Target, the gammaproteobacterial endoribonuclease YbeY: MNNIEIQAVFESAGQPDQQQIQLWVDTALDDYGQDTEIVVRIVDEQESAELNEQYRHKSGPTNILSFPVDVPEGIELDLLGDLVICAPVVEKEALEQDKLLAHHWAHIIVHGVLHLLGYDHIDDDEAELMENKEIAILNKLHINNPYTEVNDK

Starting binder, a nanobody: QLQLVESGGGLVQPGGSLRLSCEASGFTFYLNFMGWYRQAPGKQRELVAFINYGGTTNYADSVKGRFTISRDNAKNTVYLQMNSLRPEDTAIYYCAKLEYIPLRGLLSPEPYWGKGTPVTVSS

This is the structural model for those sequences.
């Protein structure tokens, strides 16, 4: 079982609890083969914007920032990294995209875990690989493909 | 100008205590991930303790229960309280901050090292 430290420094009624986050992270790491530690920090727009400006050089908040840990060879530290999630942005996106809030939270966290594992989506091949992985994980969670845009063809 | 200045090292008897300090400047301290590493003679540099910007700590197994990392954001300082010191703890201790560089859409961690402070535990 993975160790998930949740730091909910911002709270709202629609945020996932410890049990939900544990399930989503464990499912995303099912194929990883080892137990690990992840910090999940839930923040407001101001803290998200400060980090986004500091580290990505972009203004305004963002939904999630992923901070992998640098573990030199020969060091035993099971920490995979930190996910810093801006709850107001996640909530706004779910409303704008007509998604169930819990499903959007699950997608955001799964997406963040894959980034901590080193998945990226810079080119078409990497994006396809990462998206297919996200779809498979979310399907295990009984959550429909978040990338489906056509329902009646 | 980015600086990490370590202090508090020295010679101590087994079972003794030392408190290392690292005063940081030239960056936004409270948003940064910080750590202490050590390098014993003839060995690779190893992580001793790590503290994220939110205050969560992690420790190498060899120091759990004896060492405590902490930070004081008002003083831009990270500390390592070392208790119950053993001869095996003899090393140069380095303060580090993790820089996170955007690379290909990921944040890639790269440590920035201080100059180090020597600790000798005499047997």
């Amino acid at each position: 079982m993975n160790n998930i430290e949740i730091q909910a420094v911002f709270e709202s009624a629609g945020q996932p609890d410890q049990q939900q986050i544990q399930l989503w992270v464990d499912t995303a790491l099912d194929d990883y083969g080892q137990d690990t530690e992840i910090v999940v920090r839930i923040v407001d727009e101001q803290e998200s914007a400060e980090l986004n400006e500091q580290y990505r050089h972009k203004s305004g908040p963002t939904n999630i920032l992923s901070f992998p840990v640098d573990v030199p060879e020969g060091i035993e530290l099971d920490l995979l990294g930190d996910l810093v999630i801006c709850a107001p942005v996640v909530e706004k996106e779910a409303l704008e995209q007509d998604k169930l809030l819990a499903h959007h939270w699950a997608h955001i966290i799964v997406h963040g875990v894959l980034h901590l594992l080193g998945y990226d989506h810079i080119d078409d091949d990497e994006a396809e690989l990462m998206e297919n992985k996200e779809i498979a994980i979310l399907n295990k969670l009984h959550i429909n493909n978040p990338y489906t845009e056509v329902n009646d063809k | 100008q980015l600086q990490l200045v370590e202090s508090g090292g020295g010679l101590v008897q087994p079972g003794g205590s030392l408190r290392l300090s690292c005063e940081a400047s030239g960056f936004t301290f409270y948003l940064n991930f910080m750590g202490w590493y050590r390098q014993a003679p003839g060995k690779q540099r190893e992580l001793v303790a790590f503290i994220n910007y939110g205050g969560t700590t992690n420790y190498a197994d060899s120091v759990k229960g004896r060492f405590t990392i902490s930070r004081d954001n008002a003083k831009n300082t990270v500390y390592l309280q070392m208790n119950s010191l053993r001869p095996e703890d003899t090393a140069i201790y380095y303060c580090a901050k993790l820089e996170y560089i955007p690379l290909r859409g990921l944040l890639s961690p790269e440590p920035y090292w201080g100059k180090g402070t020597p600790v000798t535990v005499s047997s």

The site on YbeY combines an aromatic patch at Y55 and F67, strands bearing E37, R41 and D82, and a region around H115 and D120. Structures and outcomes here are all model predictions, with no assay behind them. Numbering is sequential along each chain and follows no antibody scheme. Each mutant is compared with the running best, and its swaps are dropped unless said to be kept.

## L103T

Q: Binder L103, in CDR3, grazes target D120. Is L103T likely to gain or lose affinity?

A: It is likely to lose a great deal. No reliable pose emerges, and so light an original contact does not explain why.

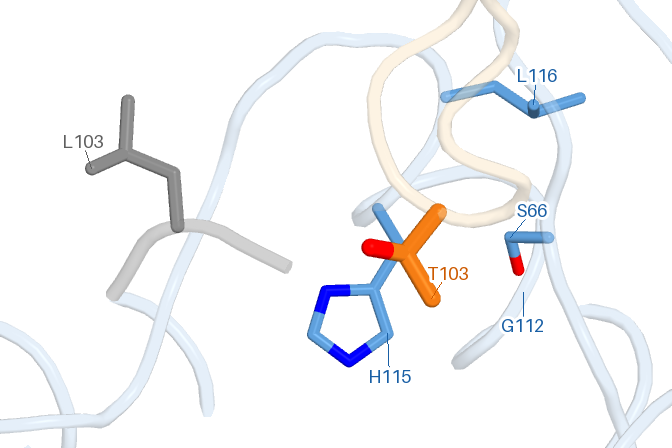
L103T laid onto the earlier pose near target H115 and L116, with the old side chain gray, the new orange and target residues blue. Here and below, any dashes link polar atoms that lie close in one sampled model; the discussion ignores those that don't recur across predictions.

## G54Y

Q: Binder G54, in CDR2, brushes target Q7 and R41. Should G54Y bind worse than the running best?

A: Yes, it is predicted to bind worse. Tyrosine rests against target Q7, V39 and R41 and hydrogen-bonds to D82, but binder Y53, N58 and G105 each lose a contact. The added bulk may unsettle them.

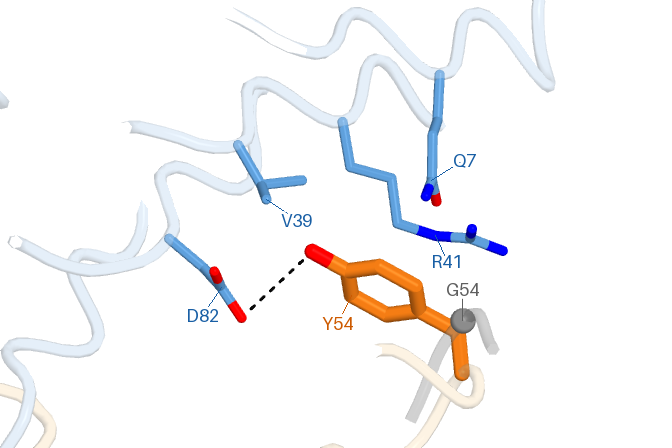
G54Y with target Q7, V39, R41 and D82.

## L103T and L106G

Q: In CDR3, L103 skims target D120, while L106 lies against target H115, G118 and D120. Does pairing L103T with L106G cost any binding?

A: No, it gains predicted binding, and both swaps are kept. Both new residues make backbone hydrogen bonds to target R56, T103 bonds to target D120, and the binder's G105 backbone reaches target H115. Since L103T alone does poorly, glycine may let the loop adopt a shape that suits threonine.

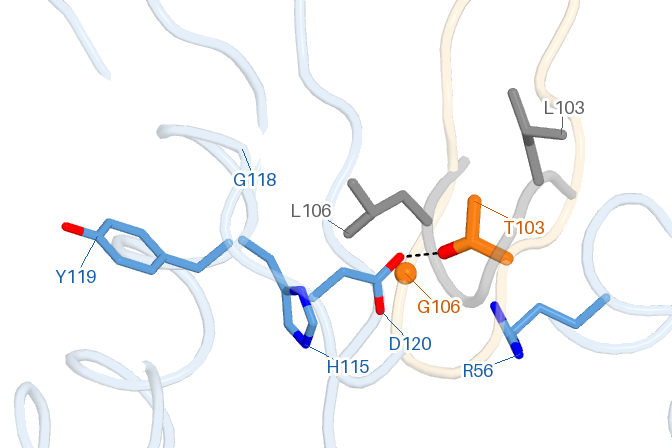
L103T and L106G with target R56, H115 and D120.

## N58K

Q: Binder N58, in CDR2, hydrogen-bonds to target E37 and touches L79. After N58K, how well does the nanobody bind?

A: Probably far less well, and its placement becomes uncertain. Lysine's charge suits glutamate, so the short amide's geometry may matter more here than charge.

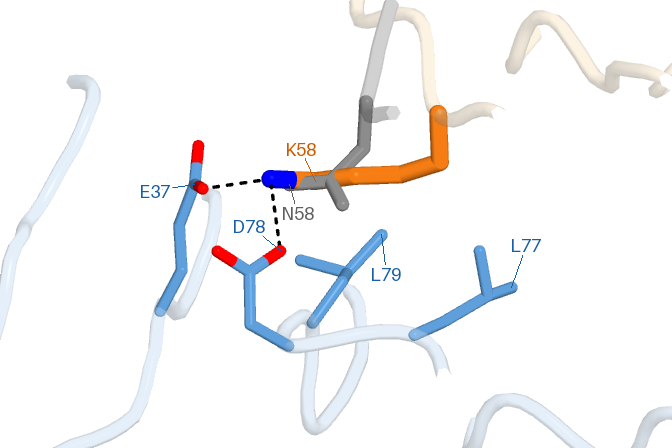
N58K with target E37, D78 and L79.

## N52Y and N58L

Q: In CDR2, N52 hydrogen-bonds to target D82, and N58 contacts target E37 and L79. Does N52Y with N58L improve binding, or is it a liability?

A: It is a large predicted liability, leaving no dependable pose. Removing two amides that bond to carboxylates could explain this, though neither swap can be blamed individually.

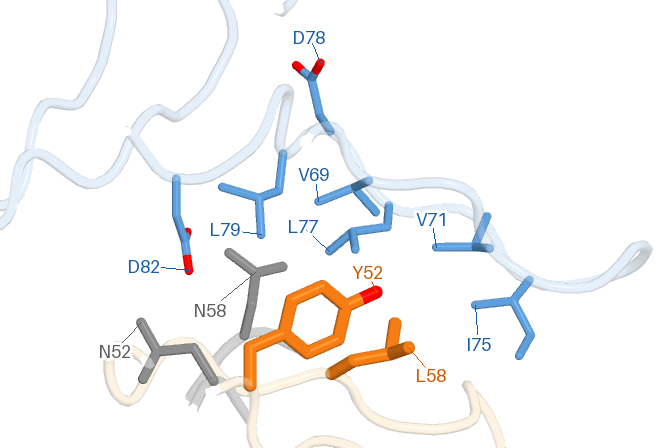
N52Y and N58L with target L77, L79 and D82.

## Y100D

Q: Binder Y100, in CDR3, nestles against target Y55, F67 and P68 and hydrogen-bonds to the P68 backbone. Which way does Y100D move binding?

A: Sharply downward in the prediction, with no convincing complex. Aspartate probably leaves a gap and puts charge against a largely nonpolar patch.

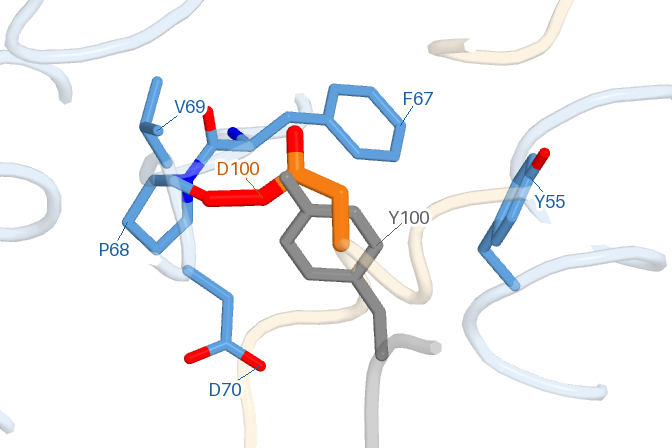
Y100D with target Y55, F67 and P68.

## F33Y

Q: Binder F33, in CDR1, sits against target F67 and D82. Is F33Y likely to gain or lose affinity?

A: It is likely to lose heavily, and the mutant cannot be placed reliably. Tyrosine adds only a hydroxyl, which may be crowded or costly to bury here.

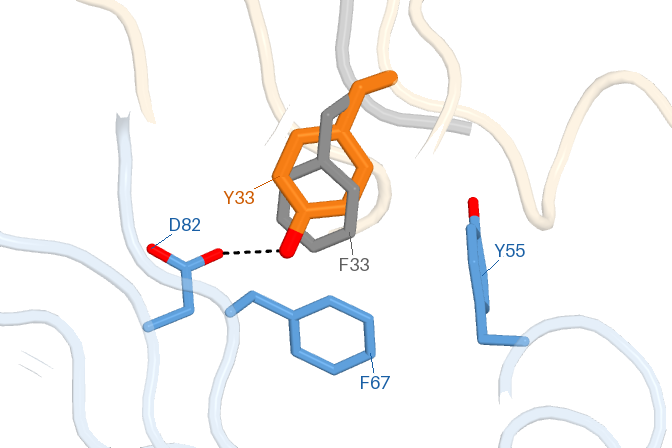
F33Y with target Y55, F67 and D82.

## G106A

Q: The backbone of binder G106, in CDR3, hydrogen-bonds to target R56. Should G106A bind worse than the running best?

A: Yes, it is expected to bind far worse. No clear pose results, suggesting that this version of the loop needs glycine's backbone freedom or lacks room for a methyl group.

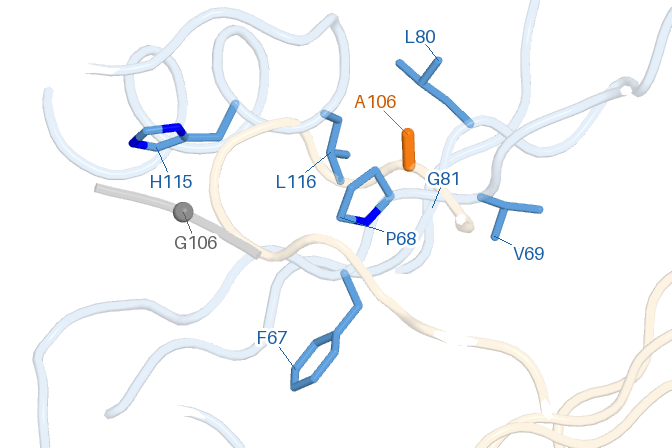
G106A laid onto the earlier pose, with target F67, P68 and H115.

## Y100R

Q: Binder Y100 sets its ring against target Y55, F67 and P68. Does Y100R cost any binding?

A: Yes, much of the predicted binding goes, along with any trustworthy pose. With both charges faring badly, the patch appears to prefer a neutral aromatic.

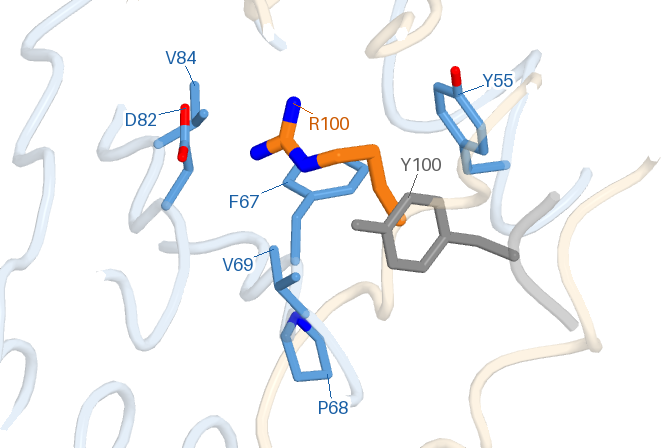
Y100R laid onto the earlier pose, with target Y55, F67 and P68.

## T56K

Q: Binder T56, in CDR2, hydrogen-bonds to target Q7 and touches V39. After T56K, how well does the nanobody bind?

A: Probably better than before, so the swap is kept. Lysine lies along target E5 and forms a salt bridge with E37, and this charge pairing plausibly drives the gain. Farther off, binder P109 and P111 now meet target V71.

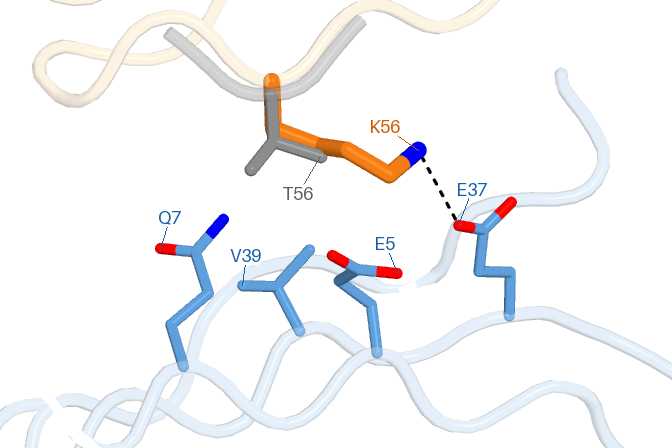
T56K with target E5, Q7, E37 and V39.

## Y53M

Q: Binder Y53, in CDR2, hydrogen-bonds to target R41 and E47 and leans on R41, L51 and V84. Does Y53M improve binding, or is it a liability?

A: As modelled, it is a serious liability. Methionine still touches target R41 and L51 but loses V84 and both hydrogen bonds. Hydrophobic contact alone seems insufficient.

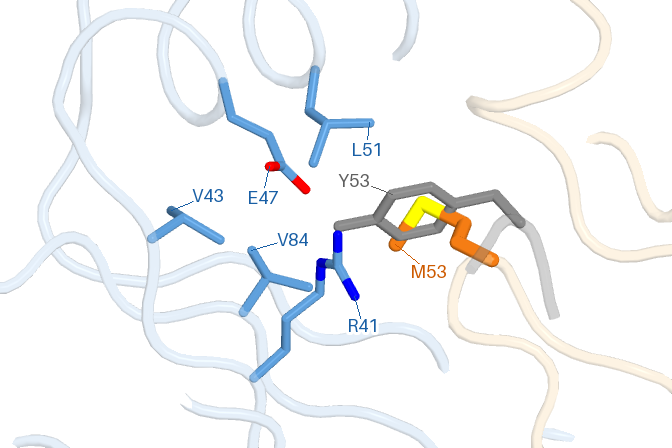
Y53M with target R41, E47, L51 and V84.

## K56T and N58F

Q: In CDR2, K56 contacts target E5 and E37, and N58 contacts target E37 and L79. Which way does K56T with N58F move binding?

A: Steeply downward, by prediction. Threonine hydrogen-bonds to target E5 and Q7, and phenylalanine rests on L77 and L79. Neither engages target E37, which may explain the drop, although CDR3 also loses hydrogen bonds.

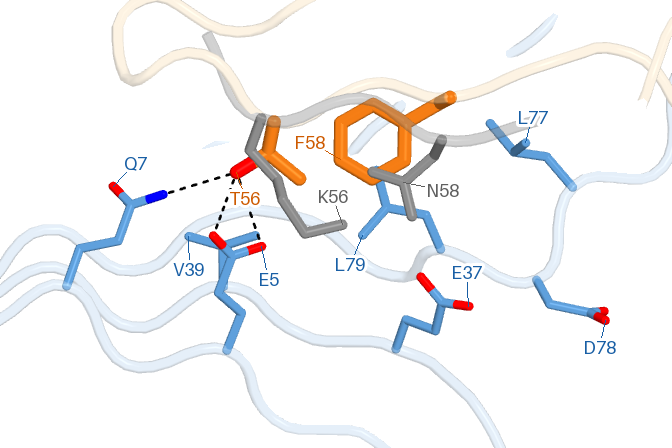
K56T and N58F with target E5, Q7, E37, L77 and L79.

## G105D and G106R

Q: In CDR3, the G105 backbone bonds to target H115 and D120, and the G106 backbone to target R56. Is G105D with G106R likely to gain or lose affinity?

A: It is likely to lose a lot. The pose shifts, with arginine against target P68 and D70 and aspartate near the like-charged D120, and binder Y100 lets go of target P68. Repulsion and lost flexibility may both contribute.

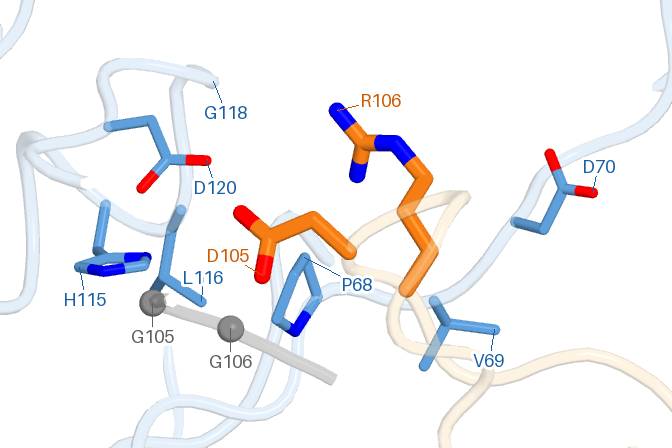
G105D and G106R, with the old binder laid onto the new pose beside target P68, D70 and D120.

## F33Y alongside K56

Q: Binder F33 still meets target F67 and D82 in the running best, which now carries K56. Should F33Y bind worse here?

A: Yes, it is predicted to be far worse, again without a credible pose. The added salt bridge apparently cannot offset the hydroxyl.

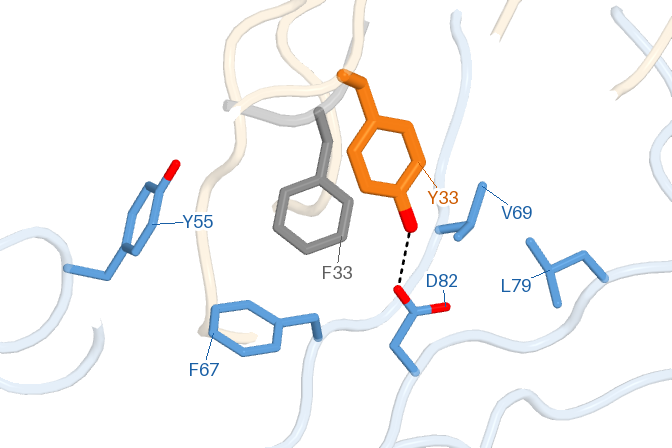
F33Y with target Y55, F67, V69 and D82.

## G106E

Q: Binder G106 holds target R56 through a backbone hydrogen bond. Does G106E cost any binding?

A: Yes, the computed loss is large and the pose unresolved. Glutamate could in principle pair with arginine, but as with alanine, the T103 loop seems to tolerate a side chain here poorly.

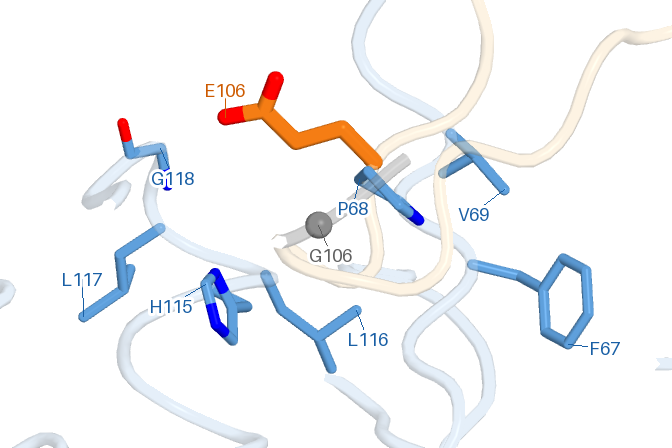
G106E laid onto the earlier pose, with target F67, H115 and L116.

## N32S

Q: Binder N32, in CDR1, now makes only glancing contact with target Q54 and Y55. After N32S, how well does the nanobody bind?

A: Probably better, and the swap is kept. Serine itself hardly reaches target Y55, but binder F33 now packs against that ring. The smaller side chain may let its neighbour settle in.

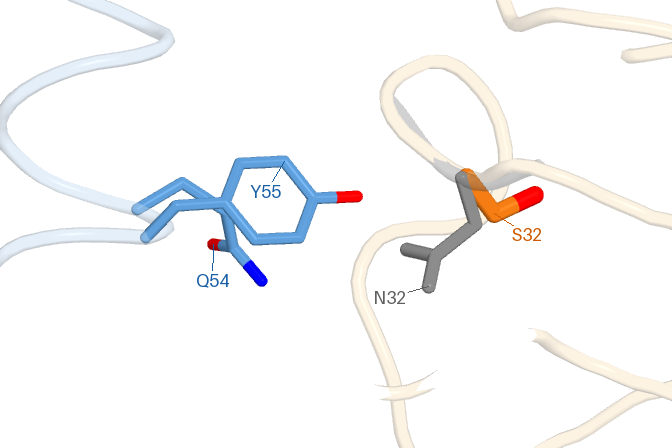
N32S with target Q54 and Y55.

## L107Y

Q: Binder L107, in CDR3, fits against target Y55 and F67. Does L107Y improve binding, or is it a liability?

A: It is predicted to be a major liability. Tyrosine contacts target R56 instead, and binder T103 loses its bonds to target R56 and D120. The ring is probably too large for leucine's niche.

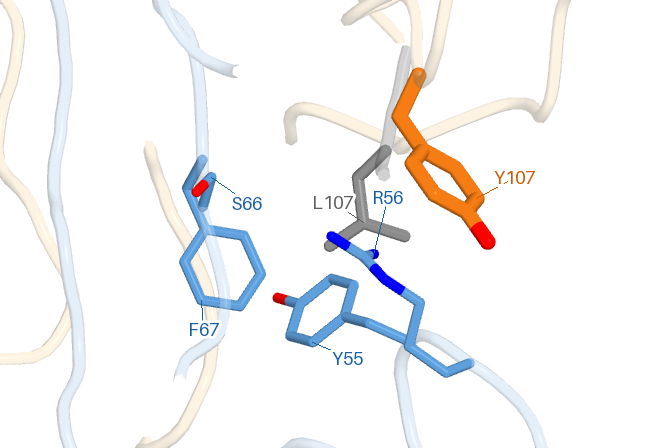
L107Y with target Y55, R56 and F67.

## The best design

The top-ranked mutant carries N32S, T56K, L103T and L106G. It has a confidently modelled interface and is predicted to bind far better than the start.

Its sequence: QLQLVESGGGLVQPGGSLRLSCEASGFTFYLSFMGWYRQAPGKQRELVAFINYGGKTNYADSVKGRFTISRDNAKNTVYLQMNSLRPEDTAIYYCAKLEYIPTRGGLSPEPYWGKGTPVTVSS

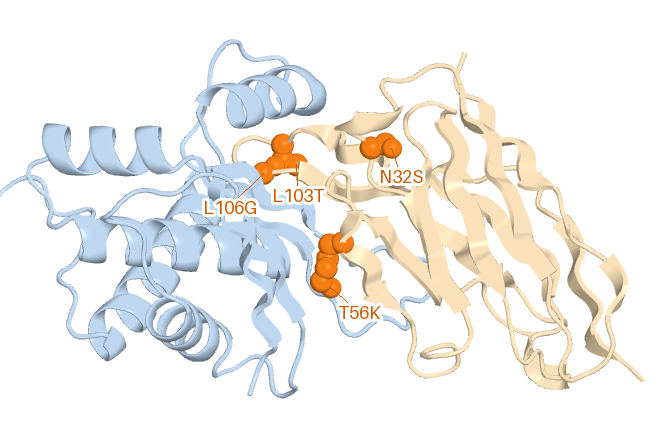
The final complex, with YbeY pale blue, the nanobody pale orange and the changed side chains as orange spheres.

## What YbeY wants from a binder

The predictions favor covering target Y55 and F67 with the binder's aromatic F33 and Y100 and aliphatic L107, with a small serine at 32. In CDR2, they favor amides at 52 and 58 for target D82 and E37, tyrosine at 53 for target R41 and E47, and lysine at 56 for a salt bridge to target E37. In CDR3, they favor T103 together with glycines at 105 and 106, whose backbones bond to target R56, H115 and D120.

On the binder, they argue against charge at 100, tyrosine at 33, 54 or 107, methionine at 53, replacing N58, and a side chain at 106 when T103 is present.